# Fitting a nanobody to the helices and loops of VapC

How does a binder grip a surface with so few large side chains to hold? This site on ribonuclease VapC, from Actinomycetes, mixes serines, alanines and glycines with a patch of leucines and some charged residues. A partner has to satisfy exposed backbone and cover greasy carbon without crowding either.

The binder is a 122-residue nanobody. Nothing here has been tested at the bench: all structures and outcomes are model predictions.

Target sequence: MRLVLDASVLIAWLDPEDAHHEQVLHALNGAAREEWAISSLTLAEVMTRAAADEERFAALGEAIADLELVVLPVDDGDAESLARLRSVSGLRMPDCCVLLTASAHGGRILSTDAQLVRRAGDLGLDARLP

Starting nanobody: QVQLVESGGGSVQPGGSLRLSCVVSGYTSSINGIGWFRQVPGKGLEWVSGINLRGDNTYYADSVKGRFTISQDNAKNTVYLQMNSLKPEDTAMYYCAASDLFLAVPEVYDYWGKGTQVTVSS

A model of the two together, with the target as the first chain:
Amino acid sequence: MRLVLDASVLIAWLDPEDAHHEQVLHALNGAAREEWAISSLTLAEVMTRAAADEERFAALGEAIADLELVVLPVDDGDAESLARLRSVSGLRMPDCCVLLTASAHGGRILSTDAQLVRRAGDLGLDARLP
Amino acid sequence: QVQLVESGGGSVQPGGSLRLSCVVSGYTSSINGIGWFRQVPGKGLEWVSGINLRGDNTYYADSVKGRFTISQDNAKNTVYLQMNSLKPEDTAMYYCAASDLFLAVPEVYDYWGKGTQVTVSS
Repeated sequence: MRLVLDASVLIAWLDPEDAHHEQVLHALNGAAREEWAISSLTLAEVMTRAAADEERFAALGEAIADLELVVLPVDDGDAESLARLRSVSGLRMPDCCVLLTASAHGGRILSTDAQLVRRAGDLGLDARLP
Repeated sequence: QVQLVESGGGSVQPGGSLRLSCVVSGYTSSINGIGWFRQVPGKGLEWVSGINLRGDNTYYADSVKGRFTISQDNAKNTVYLQMNSLKPEDTAMYYCAASDLFLAVPEVYDYWGKGTQVTVSS
């Protein structure tokens, strides 16, 4: 099965000082045998946290590579889908990329963002807090 | 263009079973979400079940969970809705619909079949 991660979950996983670290650690350990997936834009959002520091950027890239995530591209064919997702969800575009990954490629969403989880559920997707 | 053809409707007694088929044809490379909707005359559409074809994820409205099963046969470009333990309130026109996304809301579906009638009565 596929677990679709948003940026909040990856950030919390990678940062022991994040307020959600323990919850996310527990949830991801319980899903260790599932395929973990993100969109390429979700990955870019995570990497933005380190963009101003080349040493942190490289270290973050290596940590992410060790997770062996399935990174799903967002291409020009997704533009209409993202616009529809924005319109029906009312969420910001980064969250719409998470919805796109689940609605177009399948899987359940894991996120620390309660609004994202609630709106995804309203739209019939499977979404959970850690 | 994408075309959807439903079949398998009919009349059954309460407790009976039917299997609906939705054959998807035409240019289908972008189609990923298939939904079943139903409508009683004079009422709005009700989402029943759906499938995300790439992930093979299946979804059900609470009113049909445990009784209905959605599945796909990629070799035949067909989605099935197996309906068991049918009740009089399941009586409706059943439509399949297709989109590049799965969501349980009708406004995201661009392509619709003409429907197949299901009647459950004594």

Numbering runs sequentially along each chain rather than following an antibody scheme. At the start, the nanobody's CDR3 loop lies against target residues 80–85, 103–104 and 123–125, while CDR1 and CDR2 meet the target's 102–107 stretch. Every change is made in the nanobody, and each variant is compared with the reference, the best design so far.

## 1. G55→L and Y59→Q

Both positions are in CDR2. G55 grazes the target's H105 and G106, and Y59 brushes its G107, G124 and D126.

The variant scores far below the starting design, with no reliable binding pose. Glycine may permit a turn that leucine resists, or the tyrosine ring may matter more than its light contacts suggest.

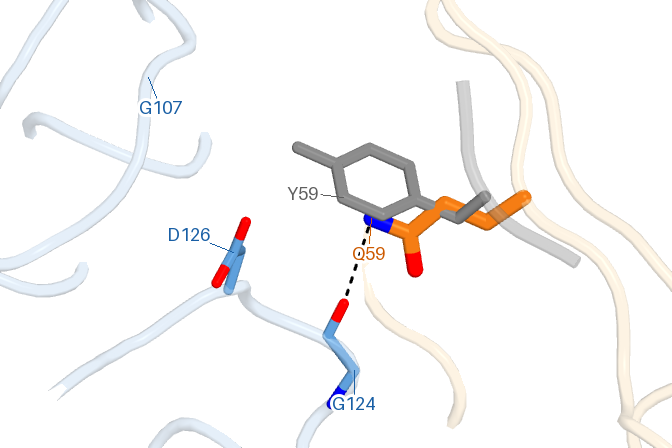
Y59→Q near target G107, G124 and D126, with the old side chain gray, the new one orange and target residues blue. Throughout, dashed lines are the polar contacts of just the one model drawn; some don't hold up in repeat predictions, and the text doesn't count them.

## 2. N57→D and V108→I

In CDR2, N57 rests on target G106 and hydrogen-bonds to the backbone of G107. In CDR3, V108 bonds through its own backbone to target R84.

The predicted effect is positive, and this becomes the reference. D57 keeps the G107 bond but loses the G106 packing, while I108 now lies against R84. Isoleucine's extra carbon plausibly suits the arginine's aliphatic stem, though either change could be responsible.

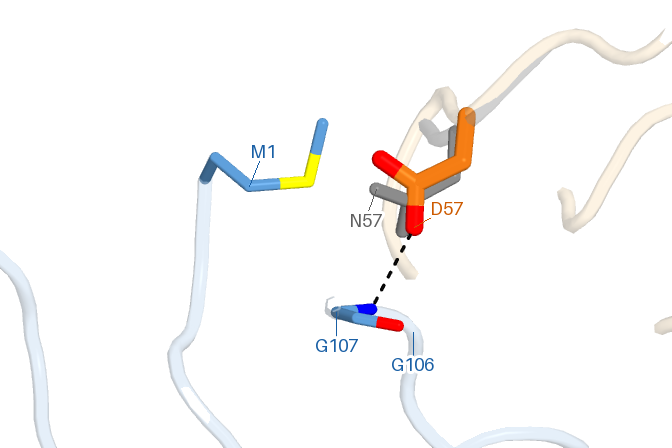
N57→D beside target M1, G106 and G107.

## 3. G55→R and Y59→I

G55, at the fringe of target H105 and G106, becomes long and cationic. Y59, lightly touching target G107, G124 and D126, becomes branched and nonpolar.

Binding is predicted to be far worse, and no dependable pose emerges. Charged and greasy replacements for G55 have now fared alike, perhaps for lack of room, but both came with the loss of Y59.

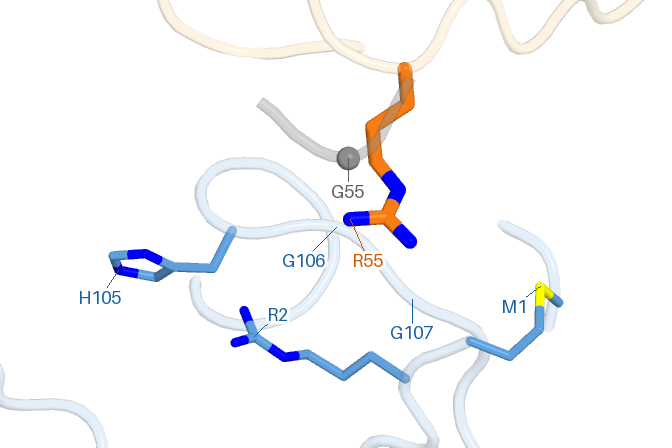
G55→R with target M1, R2 and H105 through G107.

## 4. L103→I and A104→L

In CDR3, L103 nestles against target L85 and L125. The nanobody's A104 makes a backbone-to-backbone hydrogen bond with target L123.

The pair underperforms badly in silico, leaving the model unsure where the nanobody sits. A bulky leucine at 104 might hinder the close approach of the backbones, although the change at 103 cannot be cleared on this evidence.

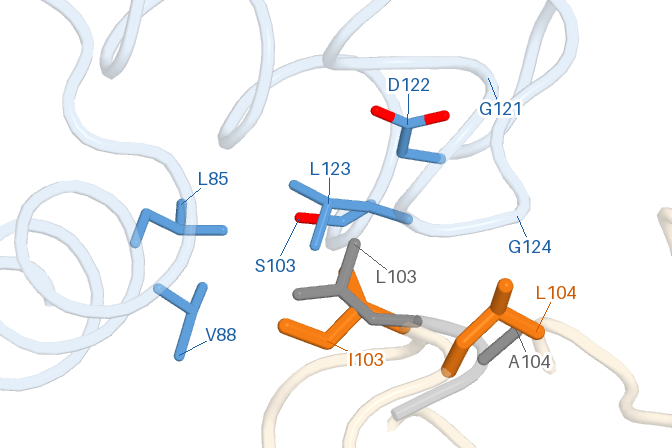
L103→I and A104→L among target L85, V88, S103 and G121 through G124.

## 5. Y59→F and Y109→Q

Y59, still skimming target G107, G124 and D126, loses only its hydroxyl. Y109 in CDR3 has no consistent contact with the target.

This variant falls far below the reference in score and has no trustworthy pose. The contacts do not explain why. One possibility is that Y109 supports the shape of CDR3.

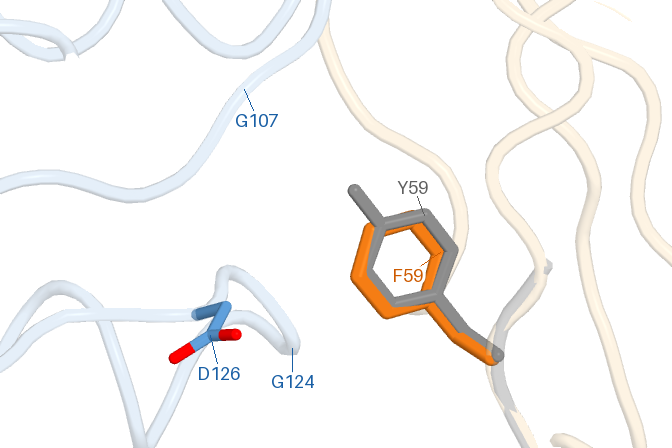
Y59→F laid onto the earlier design's pose, near target G107, G124 and D126.

## 6. L103→F and I108→P

L103 contacts target L85 and L125, and I108 leans on target R84. Both are replaced by rings.

The predicted effect is strongly negative, with no settled placement on the target. Phenylalanine may be too broad for the space between the leucines. Proline, which restricts the backbone and has no amide hydrogen, could also distort CDR3.

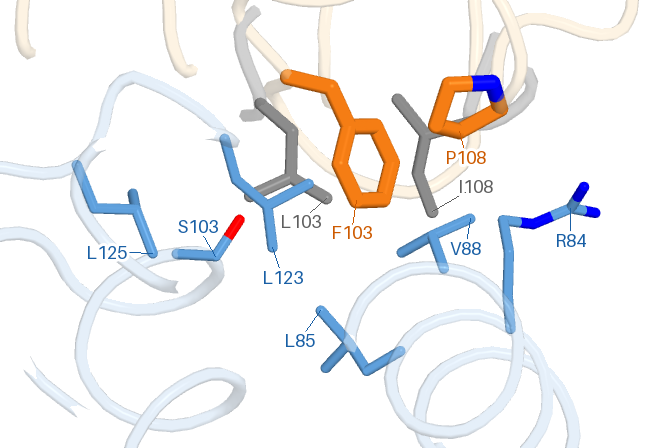
L103→F and I108→P with target R84, L85, V88, S103, L123 and L125.

## 7. L103→Y and I108→D

The same positions take more polar residues: tyrosine against target L85 and L125, and aspartate where isoleucine meets target R84.

The variant is predicted to bind much worse and yields no credible pose. Aspartate could in principle pair with the arginine, but any such benefit fails to rescue this combination. An oversized ring at 103 would account for both this result and the previous one.

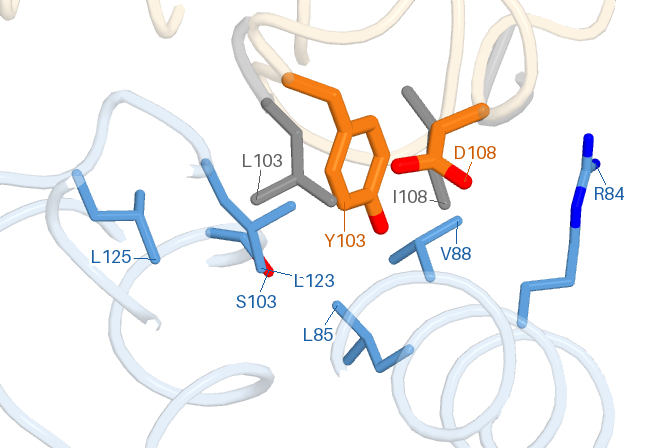
L103→Y and I108→D laid onto the earlier design's pose, with target R84, L85, L123 and L125.

## 8. L101→I and A104→N

L101 in CDR3 covers target S81, L85, S103 and A104. The nanobody's own A104 holds target L123 through a backbone bond.

Together the changes outperform the reference in silico, and both are carried forward. N104 retains that bond, adds one to the backbone of target D122, and packs against L123 and G124. I101 keeps the leucine's contacts except S81.

Elsewhere, D57 regains target G106, while I108 loses its packing on R84 and the nanobody's N32 and N52 give up bonds to target S103 and A102, respectively. Asparagine's amide suits exposed backbone and may drive the gain, but it is not tested alone.

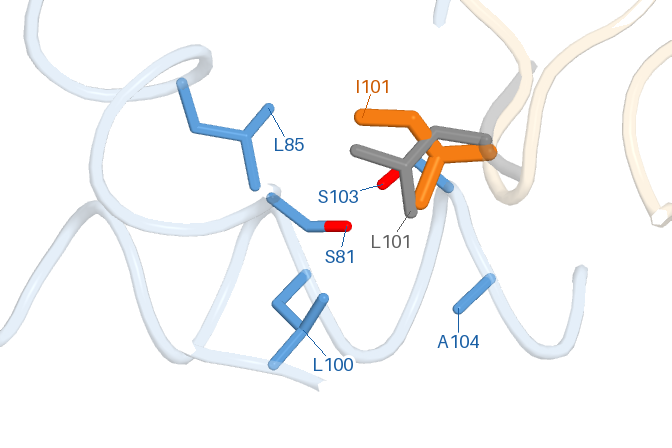
L101→I among target S81, L85, L100, S103 and A104.

## 9. N52→L and L103→I

N52 in CDR2 hydrogen-bonds to the backbone of target S103. The nanobody's L103 sits against target L85 and L125.

This variant scores above the reference and replaces it. L52 trades the hydrogen bond for packing on target S103 and H105. I103 reaches target L123 as well as L85 and L125, and I108 settles back onto R84. Broader nonpolar contact is a likely reason.

L103→I also appeared in variant 4, which casts suspicion on A104→L there, though the surrounding sequence has since changed.

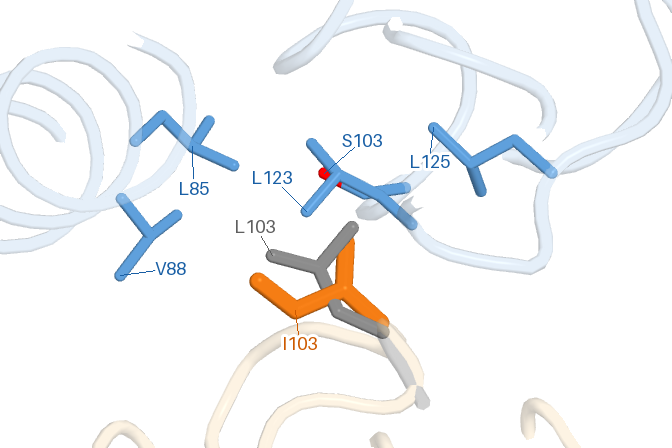
L103→I among target L85, V88, S103, L123 and L125.

## 10. I101→D and F102→Y

I101 spans target S81, L85, S103 and A104. Next to it, F102 pairs its backbone with that of target S103 and packs against G124 and L125.

Predicted binding is far worse, and the model finds no convincing pose. Burying a carboxylate on a largely nonpolar patch is probably costly, and the added hydroxyl at 102 may not fit either.

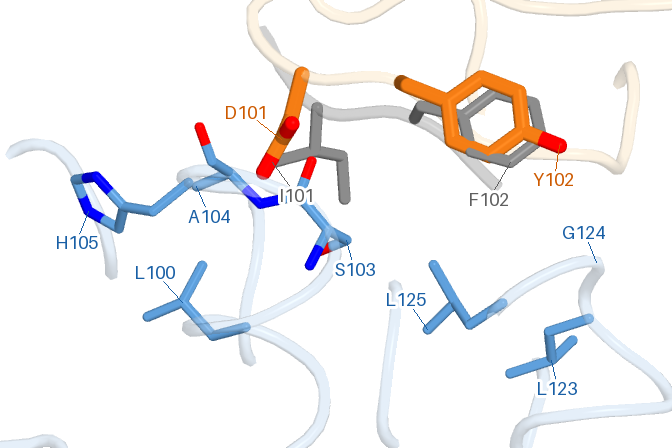
I101→D and F102→Y laid onto the earlier design's pose, with target L100, S103 through H105 and L123 through L125.

## 11. Y59→M and N104→Y

Y59 now lightly touches target A102, G106, G107, G124 and L125. N104 bonds to the backbones of target D122 and L123 and rests against L123 and G124.

The score drops far below the reference, and the pose becomes uncertain. Tyrosine, like leucine earlier, may be too bulky at 104, though losing the ring at 59 could also contribute.

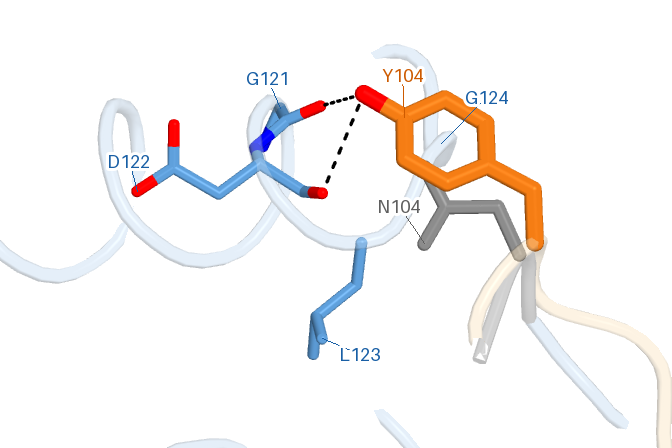
N104→Y beside target G121, D122, L123 and G124.

## 12. L52→F and F102→I

L52 lies on target S103 and H105. F102 bonds to the backbone of target S103 and covers G124 and L125.

The variant underperforms in silico. F52 extends its contacts to target A104 and G106. I102 keeps the backbone bond but loses the ring's packing, and I103 slips off target L85. The extra contact in CDR2 apparently cannot make up for a looser CDR3.

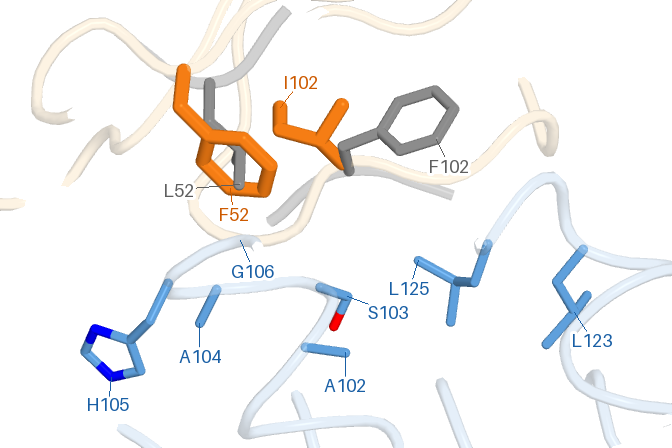
L52→F and F102→I with target A102 through G106, L123 and L125.

## 13. I101→T and V105→A

I101 fills the patch formed by target S81, L85, S103 and A104. V105 in CDR3 only just reaches target V88 and L123.

Here the predicted effect is large and negative. T101 hydrogen-bonds to the backbone of target S103 but packs against that residue alone, and F102 loses target G124. The nanobody's A105 and E107 pick up target V88. These new contacts seem a poor exchange for the nonpolar coverage at 101.

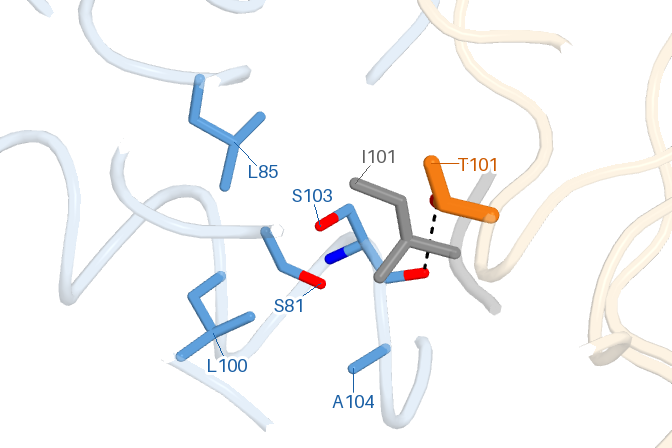
I101→T among target S81, L85, L100, S103 and A104.

## 14. N32→D and I101→P

N32 in CDR1 hydrogen-bonds to the backbone of target A104. I101 touches that same alanine, along with S81, L85 and S103.

The pair is predicted to bind far worse, with no clear pose. Aspartate cannot donate a hydrogen bond as asparagine does, and proline may bend CDR3 just before F102 meets the target backbone. Either could be enough.

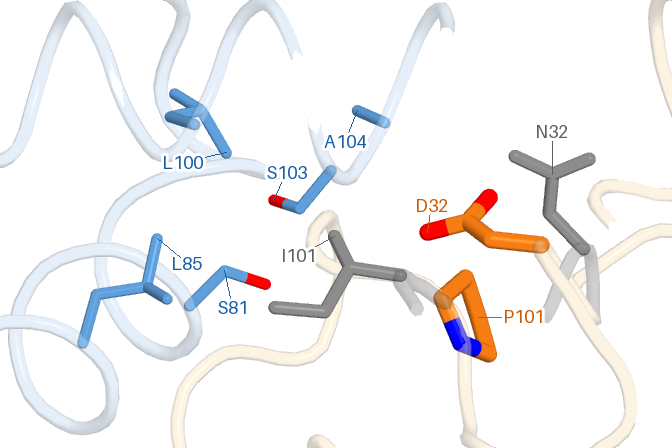
I101→P and N32→D laid onto the earlier design's pose, with target S81, L85, L100, S103 and A104.

## 15. Y59→V and D110→L

Y59 skims target A102, G106, G107, G124 and L125. D110 in CDR3 forms a salt bridge with target R84, while also sitting near the like-charged E80.

This variant scores well below the reference, a large loss. V59 just brushes G124, and L110 hardly reaches R84. I108 loses a backbone bond to R84 and F102 comes off G124, although L52 gains target A104 and V105 gains V88. Any relief from repulsion by E80 seems outweighed by losing the salt bridge, the tyrosine or both.

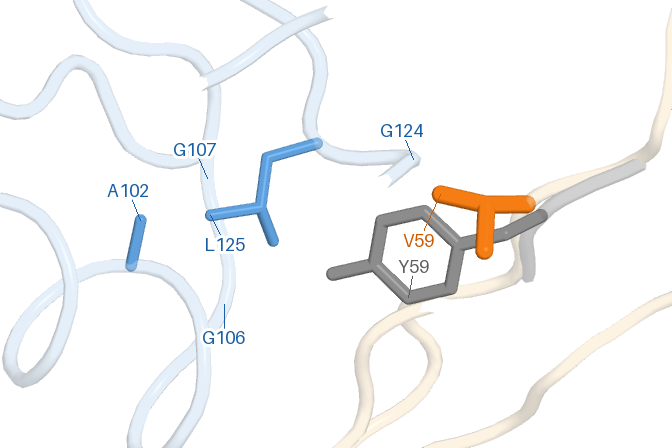
Y59→V with target A102, G106, G107, G124 and L125.

## 16. Y59→F and I101→L

Y59, in glancing contact with target A102, G106, G107, G124 and L125, sheds its hydroxyl. I101, on target S81, L85, S103 and A104, returns to leucine.

The predicted effect is negative. F59 grazes only G124 and L125, L101 misses S81, and L52 loses target H105, while V105 gains V88. Small differences in fit may add up. Since a pose survives with F59 here, Y109→Q looks the likelier cause of its loss in variant 5.

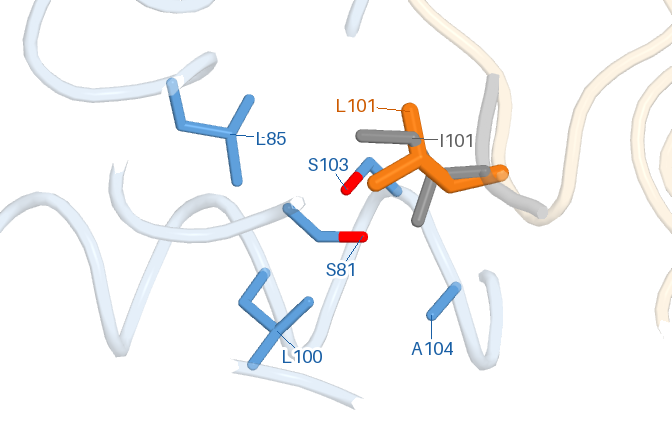
I101→L among target S81, L85, L100, S103 and A104.

## 17. I101→M and D110→P

I101 rests on target S81, L85, S103 and A104. D110 pairs with target R84, close to E80.

The variant underperforms the reference in silico. M101 preserves the isoleucine's contacts, but P110 makes no lasting contact, and I108 again loses its backbone bond to R84. That suggests the weakened hold on the arginine is to blame, although methionine's flexibility may also carry a cost.

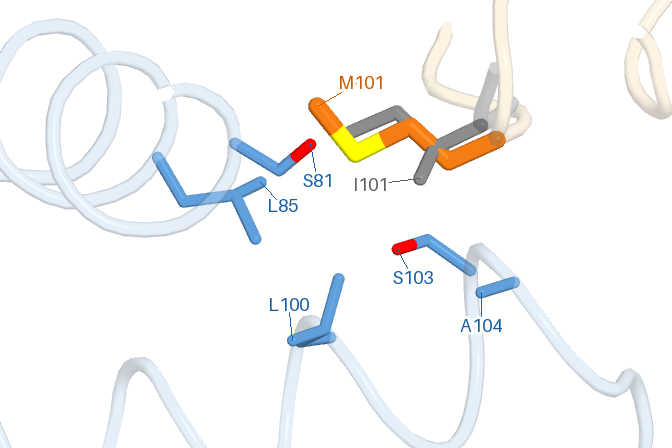
I101→M among target S81, L85, L100, S103 and A104.

## What this target wants

The best design is variant 9, which carries N52→L, N57→D, L101→I, L103→I, A104→N and V108→I. It is predicted to bind far better than the start, with a confidently modelled interface.

Final nanobody: QVQLVESGGGSVQPGGSLRLSCVVSGYTSSINGIGWFRQVPGKGLEWVSGILLRGDDTYYADSVKGRFTISQDNAKNTVYLQMNSLKPEDTAMYYCAASDIFINVPEIYDYWGKGTQVTVSS

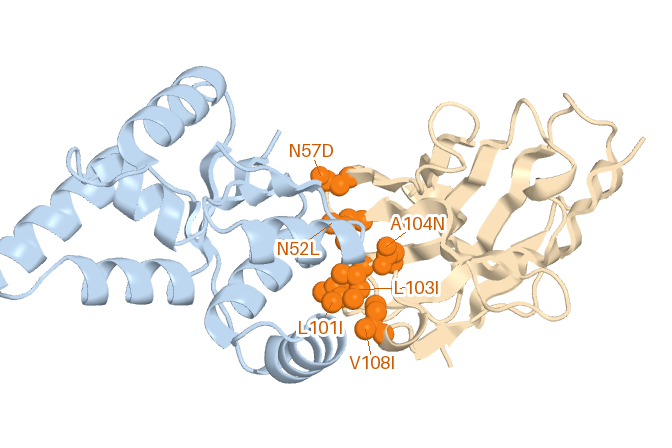
The final complex, with the target pale blue, the nanobody pale orange and the side chains that differ from the start as orange spheres.

Because all changes came in pairs, individual preferences are inferences. The predictions favor a CDR3 that combines snug packing with bonds to the target's backbone. Its core is isoleucine at 101 and 103, both against target L85, flanking a phenylalanine at 102 that pairs with target S103 and covers G124 and L125. Position 104 appears to suit a compact amide that can reach the backbone of target D122.

Around this core, the predictions favor holding target R84 with a nonpolar I108 and an acidic D110, and keeping D100 bonded to target S81. Along the target's 103–107 stretch, they favor a hydrogen-bond donor at nanobody position 32, leucine at 52 and aspartate at 57.

The changes to avoid, on this computed evidence, are polar residues or proline at 101, aromatic rings at 103, bulky side chains at 104, proline or aspartate at 108, and removal of the charge at 110. G55, Y59 and Y109 are also best left alone: they touch the target lightly or not at all, yet every variant that alters them is predicted to bind worse.